# Side-chain choices in a minibinder for a bacterial DUF35 protein

A histidine just past the end of a target strand offered two kinds of hydrogen bond, one through its backbone and one through its ring. It belonged to a bacterial DUF35 domain-containing protein, the target of a 77-residue minibinder.

Target sequence: MSYNDLTPTPDADSKPFWEGCRNHELLFQKCAACGEIRWPPGILCPHCHSREVEMVRSGGKGTIYSYVIYHQPFHPEFADKVPYVVAIVELEEGPMLITNIVECPHESLACDMPVRVHWDDVSEECTLPKFRPV

Starting binder: GSFFKERVEAYTEYFEKSGPYPAPPIPAAILPALIEKAENGGDPSSMVPDDEYIGIEAEIRPDKNRKIKVTLTAKNQ

Co-folded model of the target and the binder:
Amino acid sequence: MSYNDLTPTPDADSKPFWEGCRNHELLFQKCAACGEIRWPPGILCPHCHSREVEMVRSGGKGTIYSYVIYHQPFHPEFADKVPYVVAIVELEEGPMLITNIVECPHESLACDMPVRVHWDDVSEECTLPKFRPV
Amino acid sequence: GSFFKERVEAYTEYFEKSGPYPAPPIPAAILPALIEKAENGGDPSSMVPDDEYIGIEAEIRPDKNRKIKVTLTAKNQ
Repeated sequence: MSYNDLTPTPDADSKPFWEGCRNHELLFQKCAACGEIRWPPGILCPHCHSREVEMVRSGGKGTIYSYVIYHQPFHPEFADKVPYVVAIVELEEGPMLITNIVECPHESLACDMPVRVHWDDVSEECTLPKFRPV
Repeated sequence: GSFFKERVEAYTEYFEKSGPYPAPPIPAAILPALIEKAENGGDPSSMVPDDEYIGIEAEIRPDKNRKIKVTLTAKNQ
């Protein structure tokens, strides 16, 4: 099993997001009726149930909402990557993403810490939006 | 079957139904589980079975105004 076996499997609603990531653009659905910017994507606005949607580009800036530092691997591919960080990042536009924090000394981690997108080009077909300190 | 692994698997299945994560599912799912436990008034440290070491440090938010530091290392620590 390789790291690539752990990458996301896009579906019809999320394909535009992942295509955006390959171009280093962080794209979200925005409800055209009520303006809700959302993740995960879907056919109906969870707030007003409209099918009217547009794609908007995030500036890629946010804050750490919550984080965990793993000192033990839960997968063989991470055996020599510990300790590593998984976080919920709240983007300025509202959506929350579960992702990794990189390029950050672990003693510096804090909730509400400002972060910005860091593109991880895992392969030609897959780019992950990770986050780093601003 | 570790309680920790079962919780990770349950949250991974939930998030796969809602769309893919930006991060690997297995490690990514533990953080929502810790938050849910705390939101329900529980102690997230109780997610570790007595005989399991998982080695994590976290700072989580049960709500907008609260932050909780959690250390899940070994049952004797």

Structures and binding effects alike were computed rather than measured, with a model scoring each interface.

In the starting complex, the binder's first strand paired with the target backbone from Y67 to that histidine, H71. The binder's second helix covered target V68, Y70 and I88, and a proline-rich loop reached target P8 and I98. All replacements were in the binder. Each variant was compared with the reference, the best design up to that point.

## The strand and its flanking loops

G55->M + D63->M was inferior to the start by the score. Binder G55 had formed a backbone hydrogen bond with target H71, while binder D63, in a loop, had no lasting partner. The variant could not be placed reliably on the target, so contacts offered no explanation.

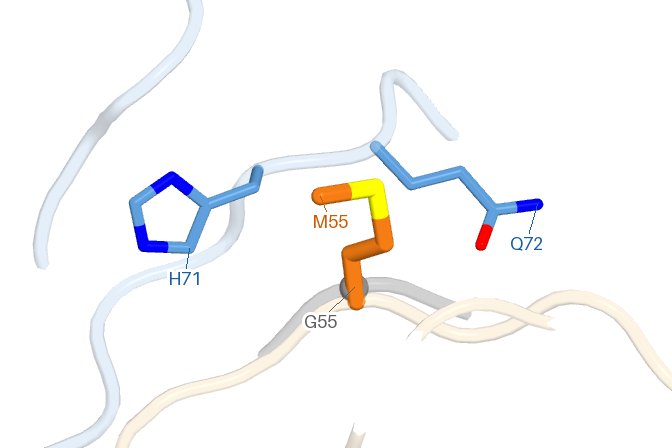
G55->M beside target H71 and Q72, with the old side chain gray, the new one orange and target residues blue. In every panel, a dashed line is a polar contact in that particular model; the text goes by what most predictions agree on, which may be fewer bonds.

With I54->Q + K67->Y, the result was also inferior. Binder I54 had only grazed the target, but K67 had rested against target C111 and formed a salt bridge with target D112. Tyrosine lacks the charge for that pairing, a possible cost, although no dependable model of the complex emerged.

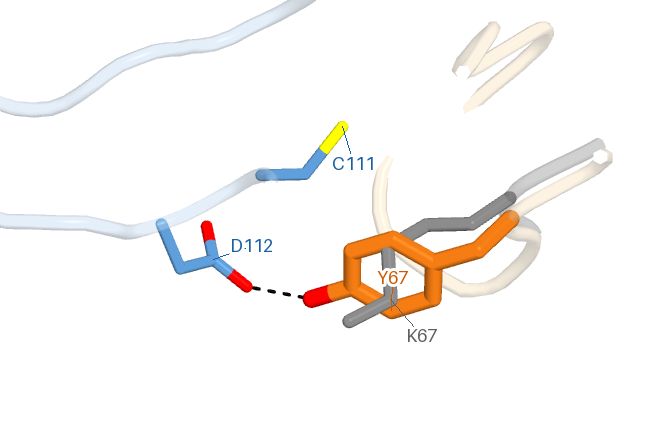
K67->Y near target C111 and D112.

P32->M + G55->Y proved far superior by the score and became the reference. On the helix, binder M32 packed against target I98, which proline had hardly reached. On the strand, Y55 kept the backbone bond to target H71, packed against that residue and added a backbone hydrogen bond to target Q72. Methionine generally suits helices better than proline, and tyrosine suits strands better than glycine, so either replacement may have helped.

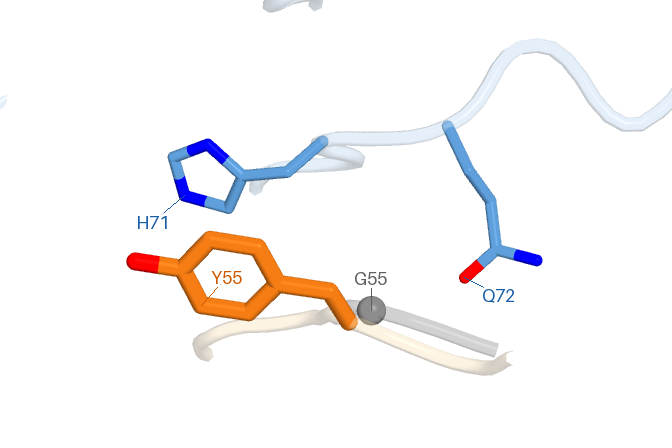
G55->Y with target H71 and Q72.

The score ranked P24->I + R61->M as inferior. Binder P24 had touched target Y3 and F78, whereas isoleucine found no stable contact from this loop. Beyond the strand, M61 still lay against target Y65 but could not reproduce arginine's salt bridge to target D112. Either loss could account for the decline.

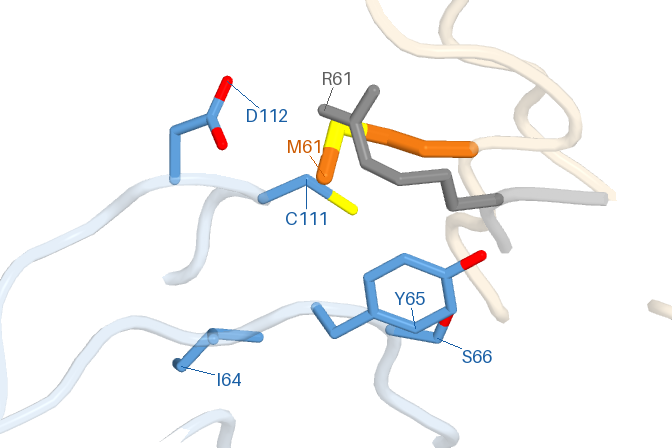
R61->M among target Y65, S66, C111 and D112.

## The hydrophobic face and its rim

A23->V + L31->V was superior by the score and was carried forward as the reference. Binder V23 gave up alanine's backbone bond to target I98 but spread its packing across target V86, I98 and T99. On the helix, V31 retained target V68, V86 and I88 while trading A87 for I98, and binder M32 lost its contact there. The compact valines may have seated the neighboring loop better, since it gained contacts with target P10, W18 and W39.

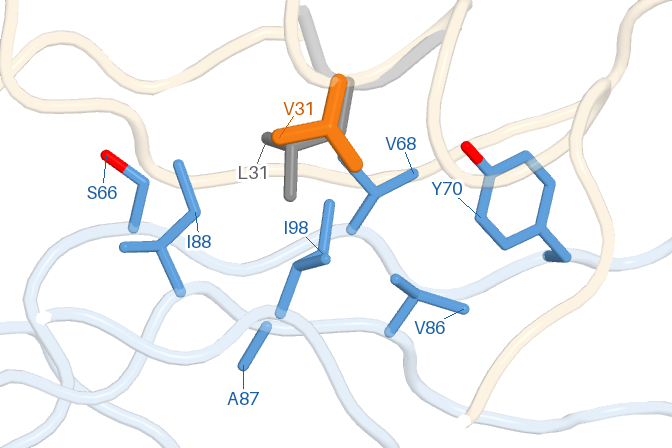
L31->V facing target V68, V86, A87, I88 and I98.

I26->V + Y55->W came out about level, leaving the reference in place. The shorter helix residue still reached target F74, and tryptophan reproduced tyrosine's contacts with target H71 and Q72. The larger ring apparently had little to add.

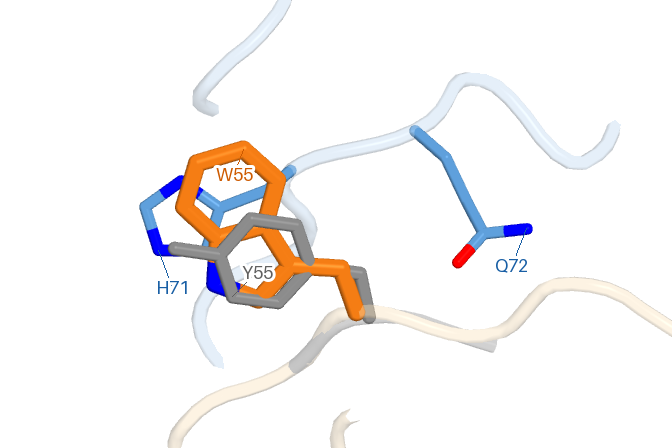
Y55->W next to target H71 and Q72.

By the score, P20->W + Y53->E was far inferior. Binder P20 had nestled against target P8, T9, P10 and W18. Tryptophan gave up target T9 and P10, reaching T99 and L128 and hydrogen-bonding to the L6 backbone, while binder Y21 and P22 lost packing. In the loop before the strand, E53 lacked the backbone bond to target Q72. The new contacts seemingly could not repay the disturbance of both loops.

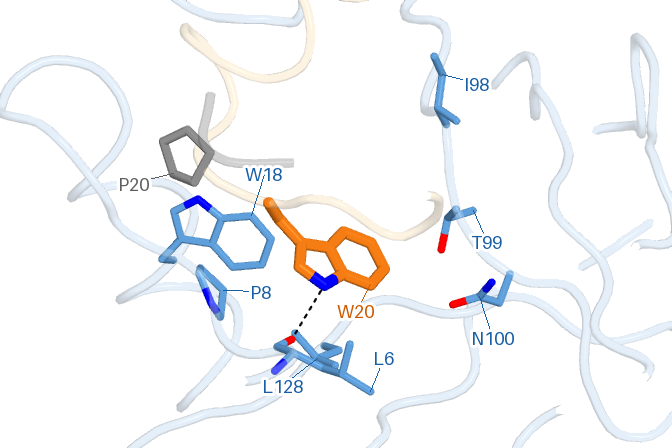
P20->W among target L6, P8, W18, T99 and L128.

Y53->F + I54->L left the score essentially unchanged and was not kept. Binder F53 preserved the backbone bond to target Q72 and also packed against it, while L54 met target F74 as isoleucine had. The tyrosine hydroxyl therefore appeared dispensable.

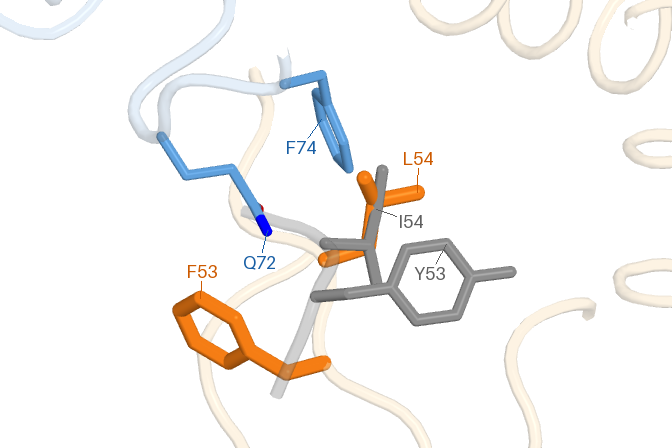
Y53->F + I54->L beside target Q72 and F74.

V23->A + Y55->A gave an inferior variant. Both alanines kept their predecessors' partners, and binder A23 even regained its backbone bond to target I98. Elsewhere, however, binder P24, V31 and Y53 lost interactions with target H75, I98 and Q72, respectively. Bulk at one or both replaced positions may have helped hold other residues in place.

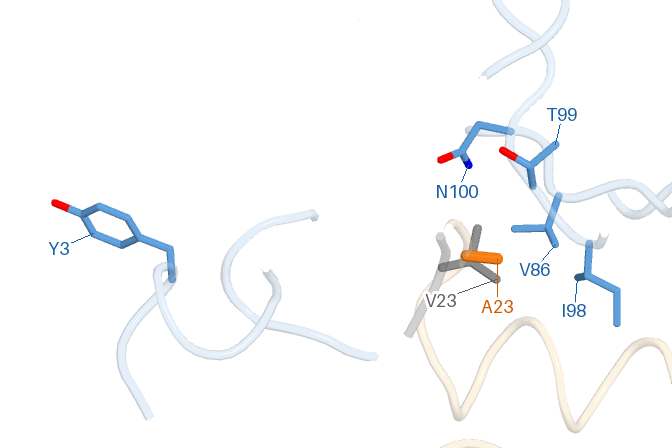
V23->A against target V86, I98 and T99.

## Side chains along the paired strand

I56->T + K67->R was far inferior by the score. Binder I56 had packed against target V68 and Y70. Threonine instead hydrogen-bonded to target I69 and H71, and the binder shifted, its proline-rich loop losing target W18. Because R67 retained lysine's contacts, including the salt bridge, lost hydrophobic packing at position 56 was the likelier cause, though it was not tested alone.

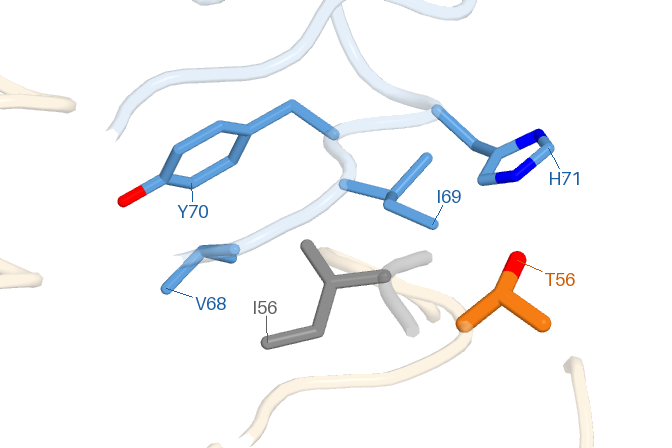
I56->T with target V68, I69, Y70 and H71.

For E59->R + K64->L, the verdict was inferior. Binder R59 maintained strand pairing with target Y67 but lost glutamate's packing and hydrogen bond at target C111. Binder K67 also lost its salt bridge to target D112, perhaps displaced by the added positive charge. Loop position 64 had little contact before and no consistent contact afterward.

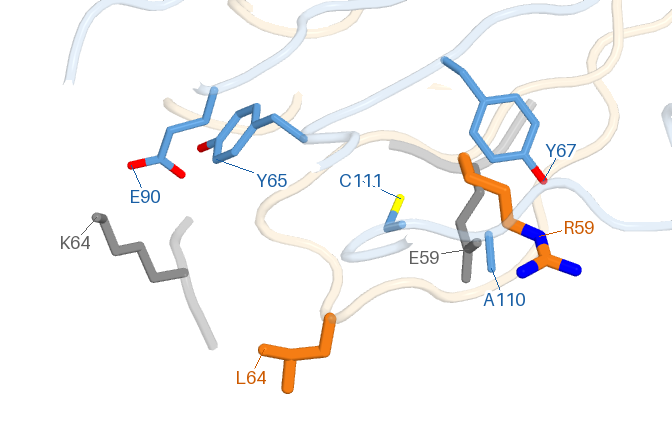
E59->R + K64->L near target Y65, Y67, E90 and C111.

## Across the proline-rich loop, helices and strand

P20->Y + I30->M ranked as far inferior. Like tryptophan, binder Y20 reached target T99 and L128 at the expense of T9 and P10. On the helix, M30 lost isoleucine's packing against target Y70 and F74, and the binder moved on the target. Both a bulky ring in the loop and a flexible chain in the helix could have spoiled the fit.

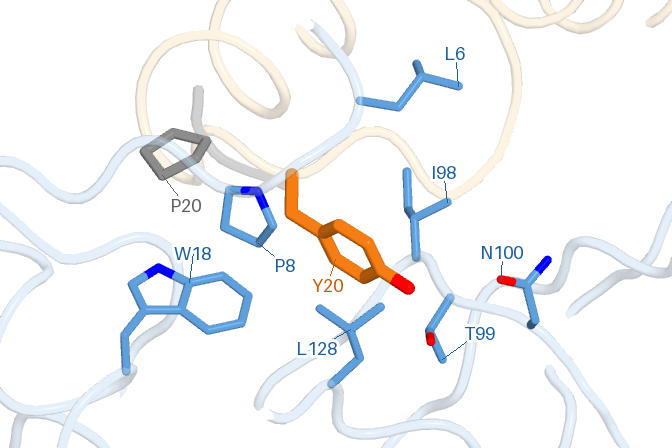
P20->Y beside target P8, W18, T99 and L128.

F15->M + I56->K was likewise far inferior by the score. Binder F15, in the first helix, had merely brushed target I98, whereas I56 had sat on target V68 and Y70. Burying a lysine charge there would probably be costly, but the modelled placement was too uncertain to show new contacts.

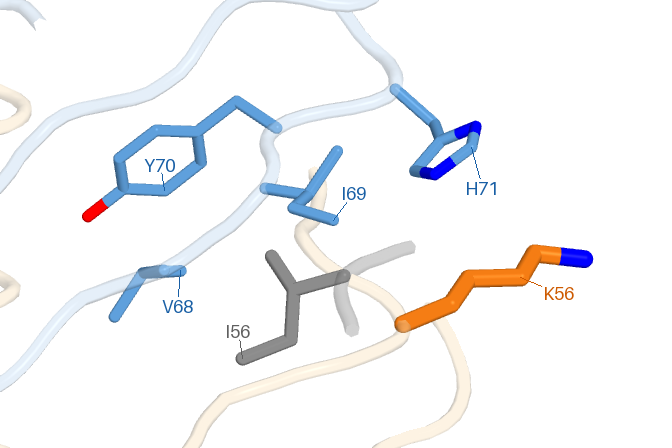
I56->K near target V68, I69, Y70 and H71.

P22->K + E57->Q scored as inferior to the reference. Binder K22 kept target W18 but exchanged T99 and P129 for T7 and L128. On the strand, Q57 retained the hydrogen bonds to target I69 and H71 but no longer packed against the histidine. That loss, or a loop loosened by removing proline, may have mattered.

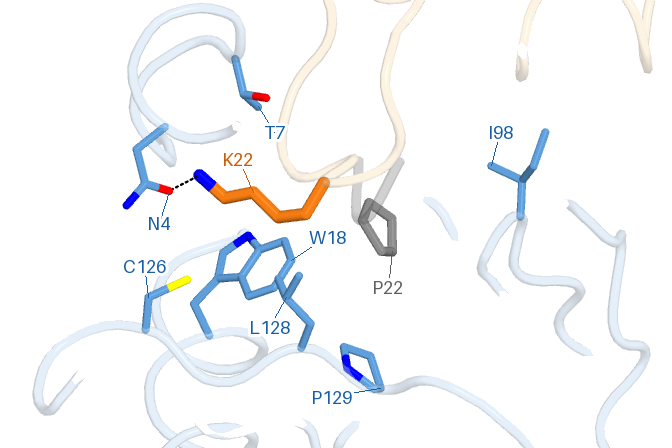
P22->K among target T7, W18, L128 and P129.

The variant P20->I + I35->Y was far inferior. Binder I20 held target P8 and W18 but not T9 or P10, and binder Y21, P24 and V31 also lost contacts. Helix position 35 went from marginal contact to no persistent partner. Hydrophobicity alone seemed a poor substitute for proline's shape, although the tyrosine may have contributed.

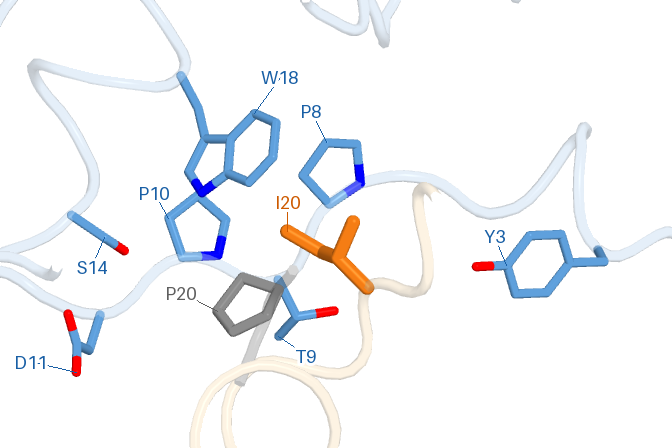
P20->I with target P8, T9, P10 and W18.

I35->H + I54->V roughly tied with the reference and was not adopted. Binder H35 gained a hydrogen bond to target S66, while the shorter V54 only skimmed target F74. The effects may have been small, or may have cancelled.

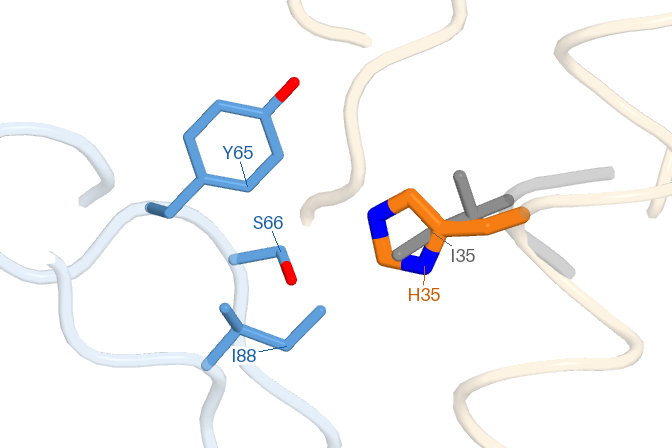
I35->H beside target Y65, S66 and I88.

## The whole interface

The best design carried A23->V + L31->V + P32->M + G55->Y. It was far superior to the start by the score, and its interface was predicted with confidence.

Final binder: GSFFKERVEAYTEYFEKSGPYPVPPIPAAIVMALIEKAENGGDPSSMVPDDEYIYIEAEIRPDKNRKIKVTLTAKNQ

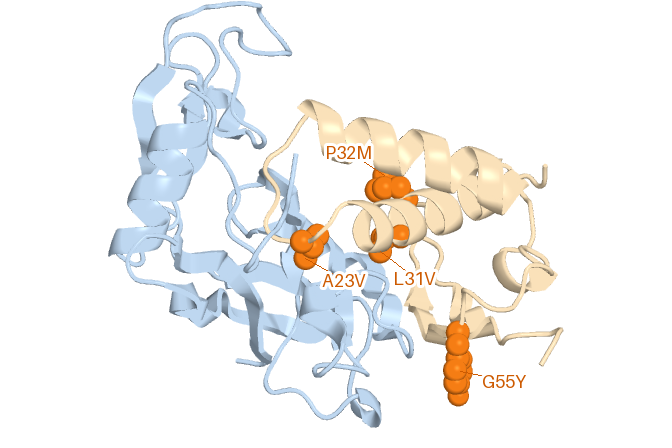
The final complex, with the target pale blue, the binder pale orange and side chains that differ from the start as orange spheres.

The predictions favored a binder strand paired with target Y67, I69 and H71, carrying an aromatic residue at 55, hydrophobic isoleucine at 56 and glutamates at 57 and 59. Beyond it, they favored positive side chains at binder 61 and 67, facing target D112. Over the hydrophobic face, the preferred binder had rigid prolines at 20, 22 and 24, compact valines at 23 and 31, isoleucine at 30 and methionine at 32. Conservative replacements at binder 26, 53 and 54 were tolerated.

Because replacements came in pairs, these single-position preferences remained inferences. For predicted binding, the changes most worth avoiding were larger side chains at binder 20, polar or charged ones at 56, and those that broke the salt bridges to target D112.